The starting design was a 66-residue minibinder that laid two helices against a largely helical surface of its target, a DinB family protein from Enterobacterales.

Target sequence: MRKPSDLLVTLMELKKFQEMAFYDLLLSAECDAVPEVLCSASYWLNHIHIVDKIFRAHLGGEVHGFTSTVSDDIPELQLLRQEATNSNDWLIAYAASLDADTASERIQFTFTDGAPGDMTREEILLHLLTHASYHLSTCSPSLEKNGLTIPPMLLTTMLSSSRSDSL

Starting design: MSESLRLQVANAKEVRRYILSYGDDGGEEYANRVYRAFLAAAIDSASEQLREEGYTAQDFIDAVES

This is the structural model for those sequences.
Amino acid sequence: MRKPSDLLVTLMELKKFQEMAFYDLLLSAECDAVPEVLCSASYWLNHIHIVDKIFRAHLGGEVHGFTSTVSDDIPELQLLRQEATNSNDWLIAYAASLDADTASERIQFTFTDGAPGDMTREEILLHLLTHASYHLSTCSPSLEKNGLTIPPMLLTTMLSSSRSDSL
Amino acid sequence: MSESLRLQVANAKEVRRYILSYGDDGGEEYANRVYRAFLAAAIDSASEQLREEGYTAQDFIDAVES
Repeated sequence: MRKPSDLLVTLMELKKFQEMAFYDLLLSAECDAVPEVLCSASYWLNHIHIVDKIFRAHLGGEVHGFTSTVSDDIPELQLLRQEATNSNDWLIAYAASLDADTASERIQFTFTDGAPGDMTREEILLHLLTHASYHLSTCSPSLEKNGLTIPPMLLTTMLSSSRSDSL
Repeated sequence: MSESLRLQVANAKEVRRYILSYGDDGGEEYANRVYRAFLAAAIDSASEQLREEGYTAQDFIDAVES
């Protein structure tokens, strides 16, 4: 029988899979001809990363310094990709550390606008996946309009291509 | 319903099916709980976009259940 942490690990791997596929698309030579689309997608990738860092701080019981979830100061894309890789690897390891009891424990925090937050660890991880997936998919129409092929983003796609089938 | 919401619904359904594939007793209850939590998180993630596009929460529920 699989543990709840095994599911959460798989879901955080899906999040990383989706984001890295988009970073790799944006860093490809195909995007050299569409700088406006590249700039817009990079803005939302950075937003995903900022939100991830905020919630990682909440999950870790740490104080963060963010006052907003968006920034016009977008890092160079190769650097951003590396930082997002490191951040997603942290989330995967965090998910692996949970058991049923700790996954269900509530964390109380404050959103960047000052509103109170109260979510379980499991709910936070699900939010981070759906938040990232949402923003990546809102970028997709403009990429397709410019002739780019959107990477697959479904769970079954990741699982069917995985080399860790030794479950 | 926007493409991003359709993707999130498709993923919620796939996650539910993935859990059910374990064949464990009580797996249906857990799968349904995770499915509902996933949809709730998707609504939260999309709430600003839904308002900007003129959608209501009922529009989202209708699209998911059609």

On the binder's first helix, Leu7, Asn11 and Glu14 held the target stretch from Met153 to Thr156, while Tyr18 and Ile19 rested on the target's own Leu7. The second helix met target Thr130 through Phe38, Ala41 and Ser45.

All structures and binding outcomes here were predicted by computation, not measured. Each trial made one or two swaps in the reference, meaning the best binder so far.

## Trial 1: Asn11

Swapping asparagine 11 to glutamate impaired predicted binding. Asn11 had hydrogen-bonded to the backbone of target Met153 and Leu155, and the variant could not be placed reliably. Glutamate is longer, charged and lacks the amide's hydrogen-bond donor, so it probably suited that backbone poorly.

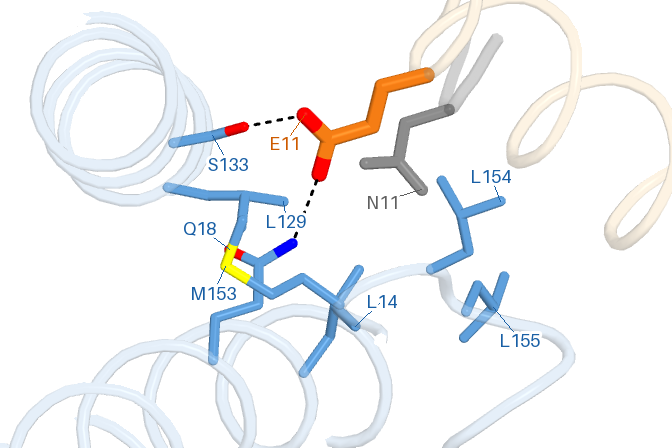
Asparagine 11 (gray) to glutamate (orange), with target residues including Met153, Leu154 and Leu155 in blue. Dashes in these pictures mark polar contacts in a single prediction; the text follows the consensus of the predictions, so the two can differ.

## Trial 2: Tyr30 and Ala46

Changing tyrosine 30 to phenylalanine and alanine 46 to threonine weakened modelled binding. On the second helix, Tyr30 had leaned on target Leu7 and Ala46 had grazed target Tyr134. No dependable pose emerged, and neither the lost hydroxyl nor the added bulk could be singled out.

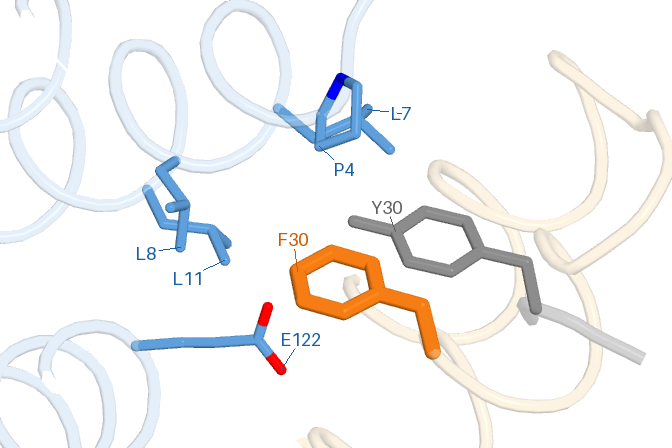
Tyrosine 30 to phenylalanine, near target Pro4, Leu7 and Leu8.

## Trial 3: Ser45

With serine 45 to glutamine, predicted association seemed to hold. Hydrogen bonds to target Thr130 and the His131 backbone gave way to glancing contact with Ser137 and Pro141. New packing elsewhere, including on target Ile150, may have compensated. The swap was not kept.

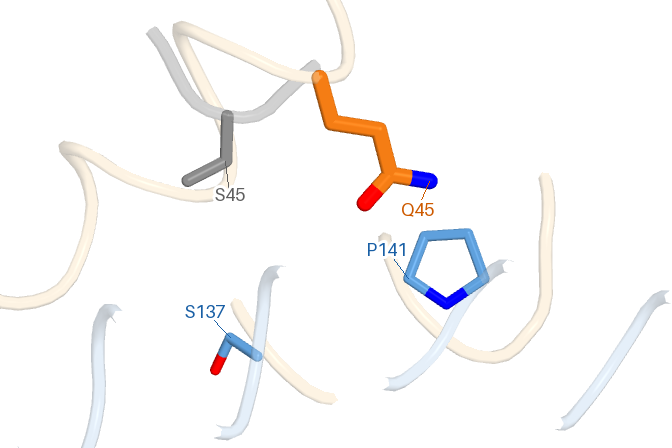
Serine 45 to glutamine near target Ser137 and Pro141, with the old binder overlaid on the new pose.

## Trial 4: Ser4

The computed effect of serine 4 to threonine was probably unfavorable. Ser4, early in the first helix, had sat against target Tyr134. Threonine's branch next to the backbone may have fitted awkwardly, but the variant's placement was too uncertain to tell.

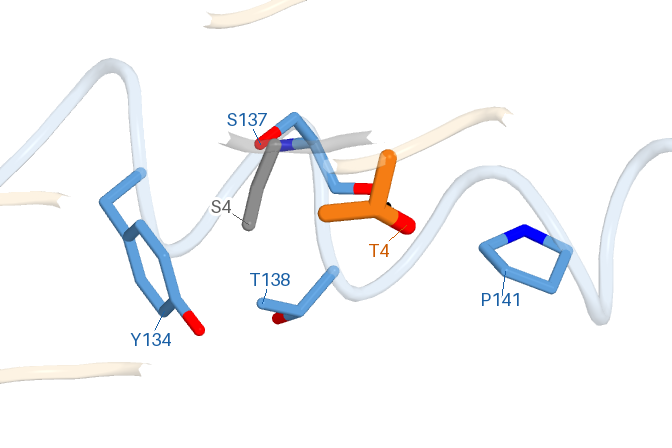
Serine 4 to threonine, near target Tyr134 and Ser137.

## Trial 5: Leu7

The leucine 7 to proline variant showed greatly reduced predicted binding. Binder Leu7 had nestled against target Met153 and Leu154, and no convincing complex remained. Proline likely both removed that hydrophobic contact and disturbed the first helix.

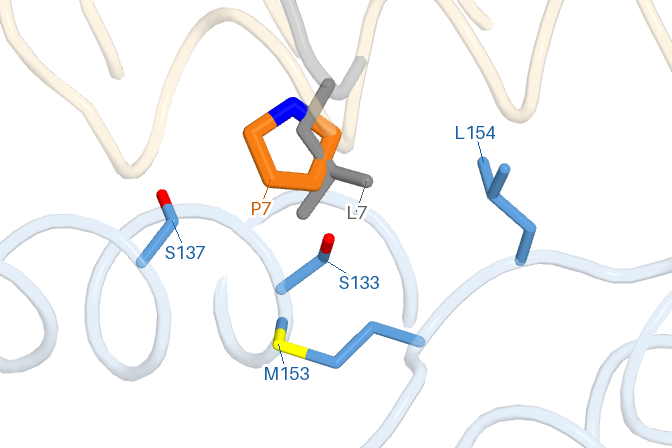
Leucine 7 to proline, overlaid on the earlier pose near target Met153 and Leu154.

## Trial 6: Glu3 and Leu7

Swapping glutamate 3 to aspartate and leucine 7 to glutamate impaired modelled binding and left the pose uncertain. Glu3 had only brushed target Glu144. Putting a charge beside the nonpolar target Met153 and Leu154 was a plausible cost, though neither swap was tested alone.

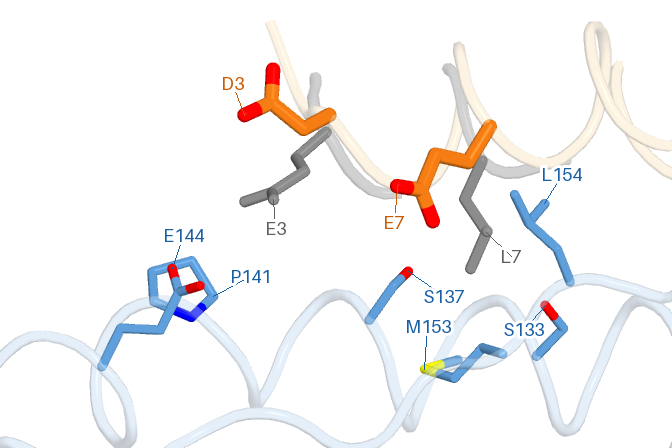
Leucine 7 to glutamate and glutamate 3 to aspartate, overlaid on the earlier pose near target Glu144, Met153 and Leu154.

## Trial 7: Leu7 and Phe38

Changing leucine 7 to proline and phenylalanine 38 to valine sharply weakened predicted binding, with no trustworthy pose. Phe38 had covered target Leu129 and Thr130, which the smaller valine might not reach. Proline alone had already been very damaging, however, so valine's share remained unknown.

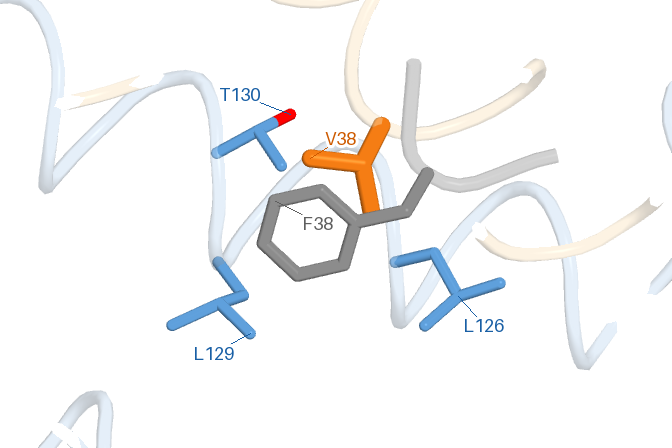
Phenylalanine 38 to valine, near target Leu126, Leu129 and Thr130.

## Trial 8: Ser4 and Val15

With serine 4 to glutamate and valine 15 to tryptophan, computed association deteriorated severely, and the binder had no clear placement. Ser4 had met target Tyr134, while Val15 had lightly touched target Leu7, Leu11 and Leu155. Tryptophan may have overfilled that space, although the new charge could also have contributed.

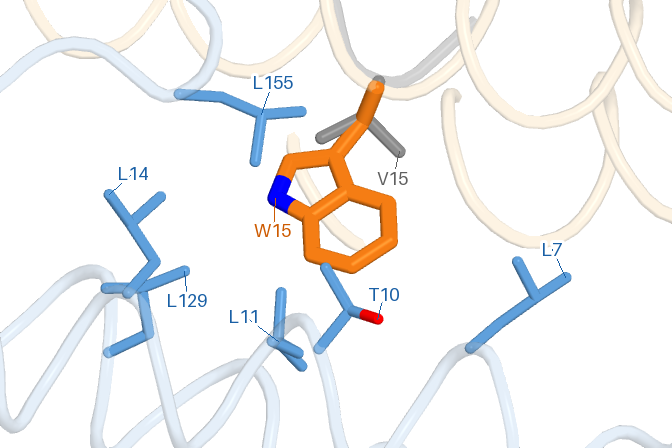
Valine 15 to tryptophan, near target Leu7, Leu11 and Leu155.

## Trial 9: Ser4

The predicted effect of serine 4 to phenylalanine was roughly neutral. The ring lay on target Ser133 and Ser137 instead of Tyr134, and binder Gln8 gained a hydrogen bond to target Ser133. The position evidently had room for bulk, but the reference stayed as it was.

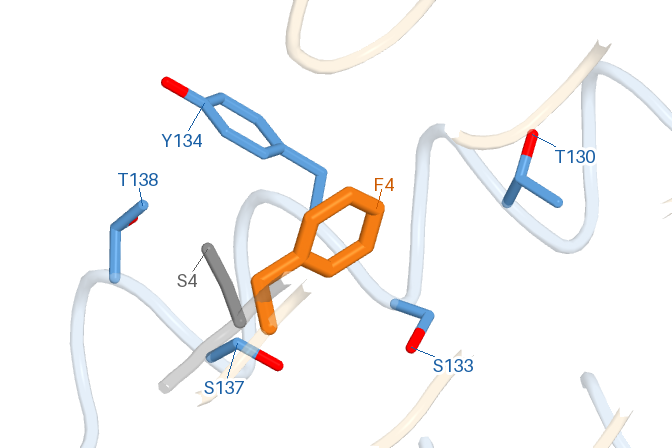
Serine 4 to phenylalanine, near target Ser133, Tyr134 and Ser137.

## Trial 10: Tyr18

The tyrosine 18 to leucine variant showed greatly improved predicted binding and became the reference. Tyrosine had hydrogen-bonded to target Arg2 and pressed against Leu7, Thr10, Leu155 and Leu159, whereas leucine only skimmed Thr10 and Leu155.

The gains appeared elsewhere. Binder Ser4 and Gln8 formed hydrogen bonds to target Ser137 and the Thr130 backbone, respectively, and binder Phe38 reached target Leu126. A smaller hydrophobic side chain may have let both helices settle better.

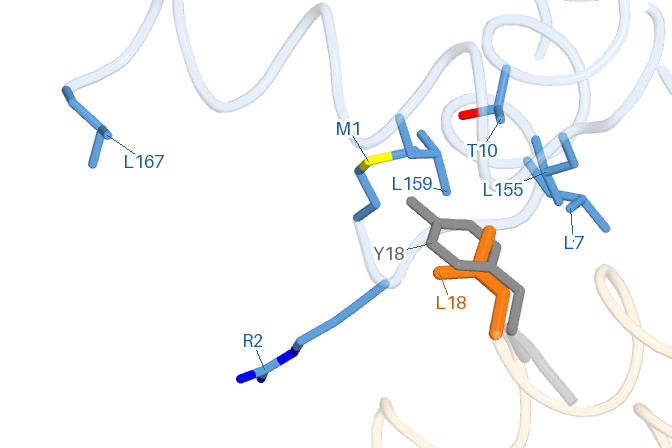
Tyrosine 18 to leucine, near target Arg2, Leu7, Thr10 and Leu155.

## Trial 11: Ala37

Swapping alanine 37 to phenylalanine impaired computed binding. This second-helix alanine had scarcely reached target Leu126, while the ring engaged Glu123, Leu126 and His127. However, binder Gln8 lost target Thr130 and binder Val34 lost target Leu7, suggesting that local bulk displaced more useful contacts.

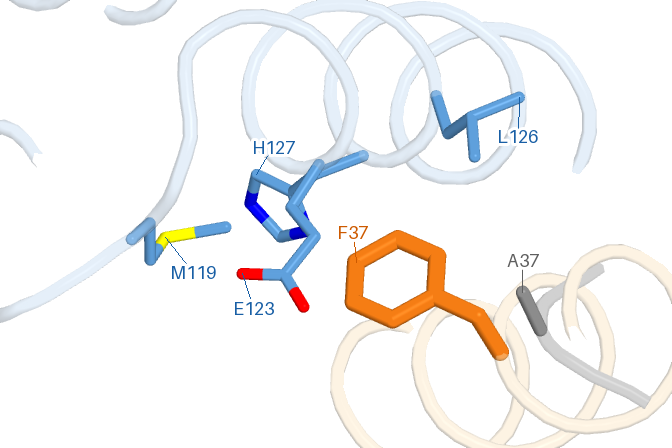
Alanine 37 to phenylalanine, near target Glu123, Leu126 and His127.

## Trial 12: Asn11

Changing asparagine 11 to glutamine greatly weakened predicted binding. Glutamine kept the backbone hydrogen bonds to target Met153 and Leu155, so its own contacts did not explain the drop. Its extra length may have nudged the second helix, where Val34 and Ala41 parted from target Leu7 and Leu126.

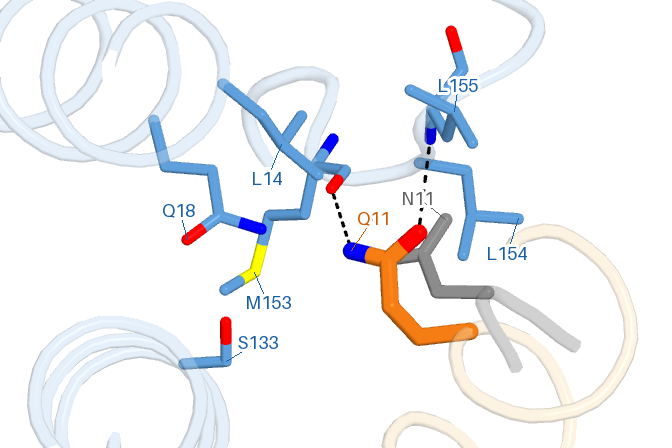
Asparagine 11 to glutamine, near target Met153, Leu154 and Leu155.

## Trial 13: Leu7

With leucine 7 to tryptophan, modelled association deteriorated steeply, and no reliable arrangement was found. Being hydrophobic was apparently not enough beside target Met153 and Leu154, where leucine's size and shape probably mattered too.

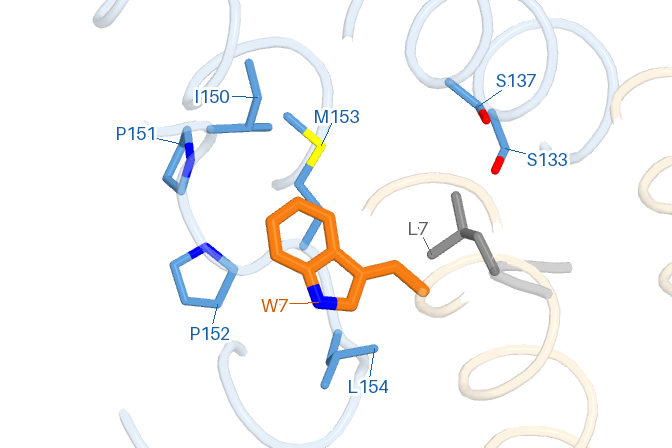
Leucine 7 to tryptophan, near target Ile150, Met153 and Leu154.

## Trial 14: Gln8

The predicted effect of glutamine 8 to asparagine was favorable, and the swap joined Leu18 in the reference. The shorter amide preserved both the packing and the backbone hydrogen bond at target Thr130. It may have drawn the first helix closer: binder Ser4 traded its bond to target Ser137 for bonds to the Tyr134 and Thr138 backbone, and binder Leu7 reached target Ser133.

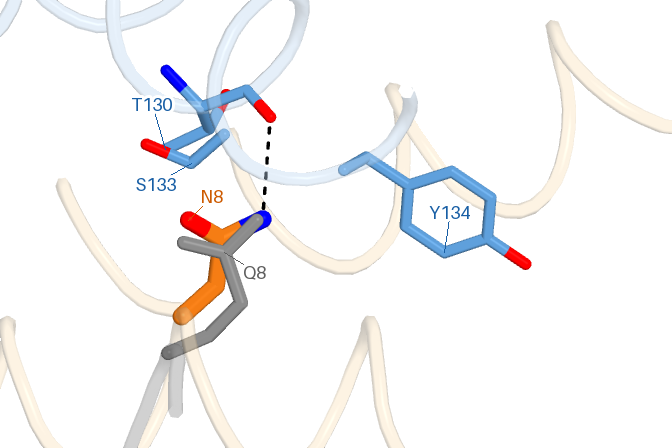
Glutamine 8 to asparagine, near target Thr130, Ser133 and Tyr134.

## Trial 15: Arg33

The arginine 33 to methionine variant showed reduced predicted binding. Arginine had formed a salt bridge from the second helix to target Glu122. The neutral methionine found no lasting partner and the binder sat differently, suggesting that the charge pair had helped orient it.

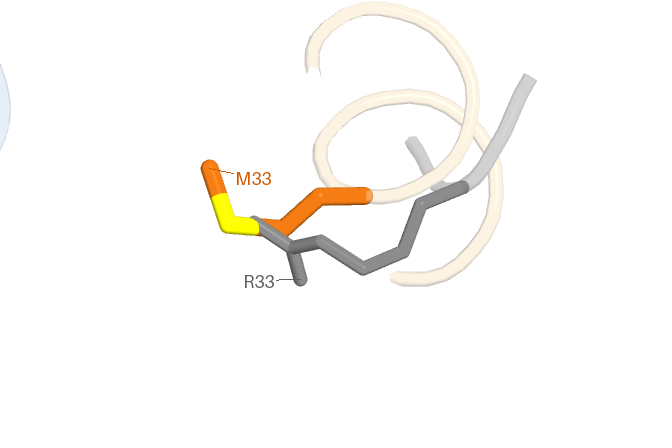
Arginine 33 to methionine, with the old binder overlaid on the new pose.

## Trial 16: Gly26 and Val34

Swapping glycine 26 to leucine and valine 34 to phenylalanine greatly improved modelled binding, and both were carried forward. Gly26, on the first helix, had made no consistent contact, but leucine lay against target Lys3 and Pro4. Val34 had met only target Leu7, whereas phenylalanine spanned Leu7, Leu8, Leu11, Glu122 and Leu126.

Covering this leucine-rich patch probably helped, though neither swap was isolated. The pose also shifted: binder Asn11 gained a hydrogen bond to target Gln18, Ser4 lost its bonds to the target backbone, and binder Glu3 approached the similarly charged target Glu144.

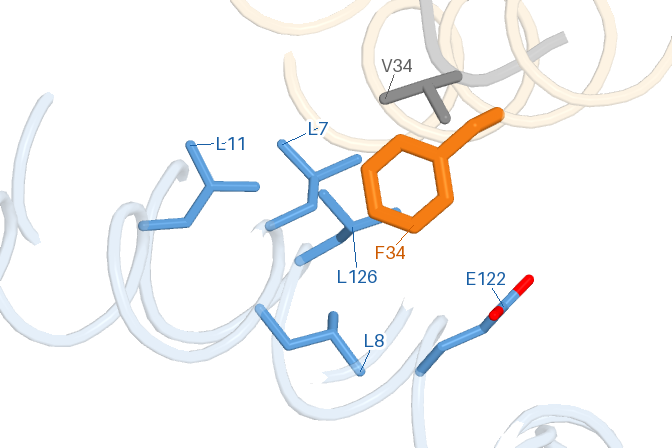
Valine 34 to phenylalanine, near target Leu7, Leu8, Leu11, Glu122 and Leu126.

## Trial 17: Ser4

Changing serine 4 to alanine left predicted binding essentially unchanged. Both side chains rested on target Pro141, so the hydroxyl appeared dispensable in this pose. The reference kept serine.

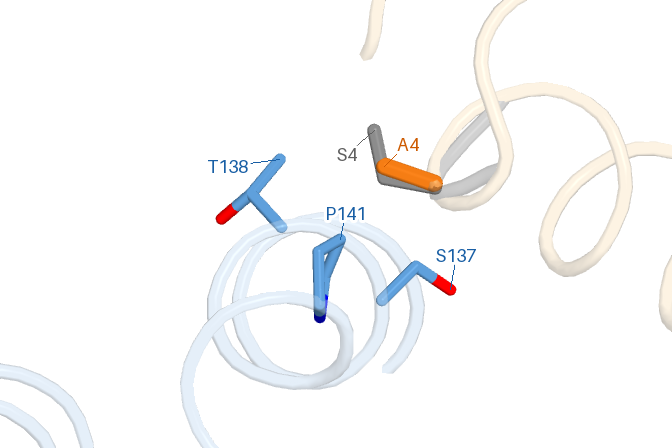
Serine 4 to alanine, near target Ser137, Thr138 and Pro141.

## Trial 18: Gln49

With glutamine 49 to glutamate, computed association seemed to hold. These similarly shaped residues both lay against target Tyr134 from the second helix, suggesting that charge mattered little there. Binder Ser4 lost touch with target Pro141, and the swap was not kept.

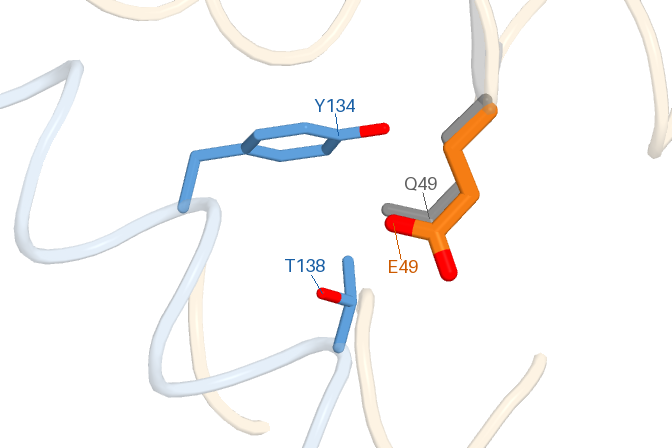
Glutamine 49 to glutamate, near target Tyr134 and Thr138.

## What the predictions favored

The best design came from trial 16 and was predicted to bind far better than the start. It combined glutamine 8 to asparagine, tyrosine 18 to leucine, glycine 26 to leucine and valine 34 to phenylalanine.

Final design: MSESLRLNVANAKEVRRLILSYGDDLGEEYANRFYRAFLAAAIDSASEQLREEGYTAQDFIDAVES

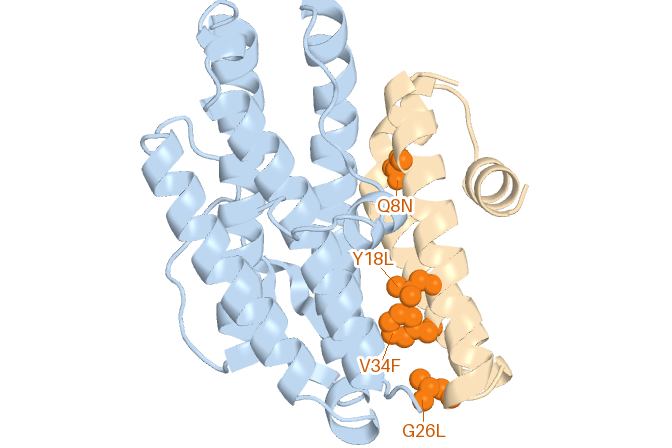
The final complex, with the target pale blue, the binder pale orange and side chains differing from the start as orange spheres.

The predictions favored well-fitted hydrophobic side chains around target Leu7 and Leu11. Binder Leu18 and Phe34 both ended up touching these residues, and Leu26, introduced with Phe34, lay on nearby target Pro4. Binder Phe38 and Ala41 covered target Leu126 and Thr130. Polar contacts completed the interface, joining binder Glu14 to target Leu155 and Thr156, binder Asp25 to target Arg2, and binder Asn11 to target Gln18 and Ser133.

The short amide of asparagine was preferred at binder positions 8 and 11, as were leucine at 7 and arginine at 33, although positions 7, 8 and 33 were not among the final pose's main contacts. Positions 4, 45 and 49 tolerated some change without benefit. The predictions argued against proline or tryptophan at 7, and possibly an acid there, along with longer side chains at 11, tyrosine at 18, a neutral methionine at 33 and a bulky ring at 37.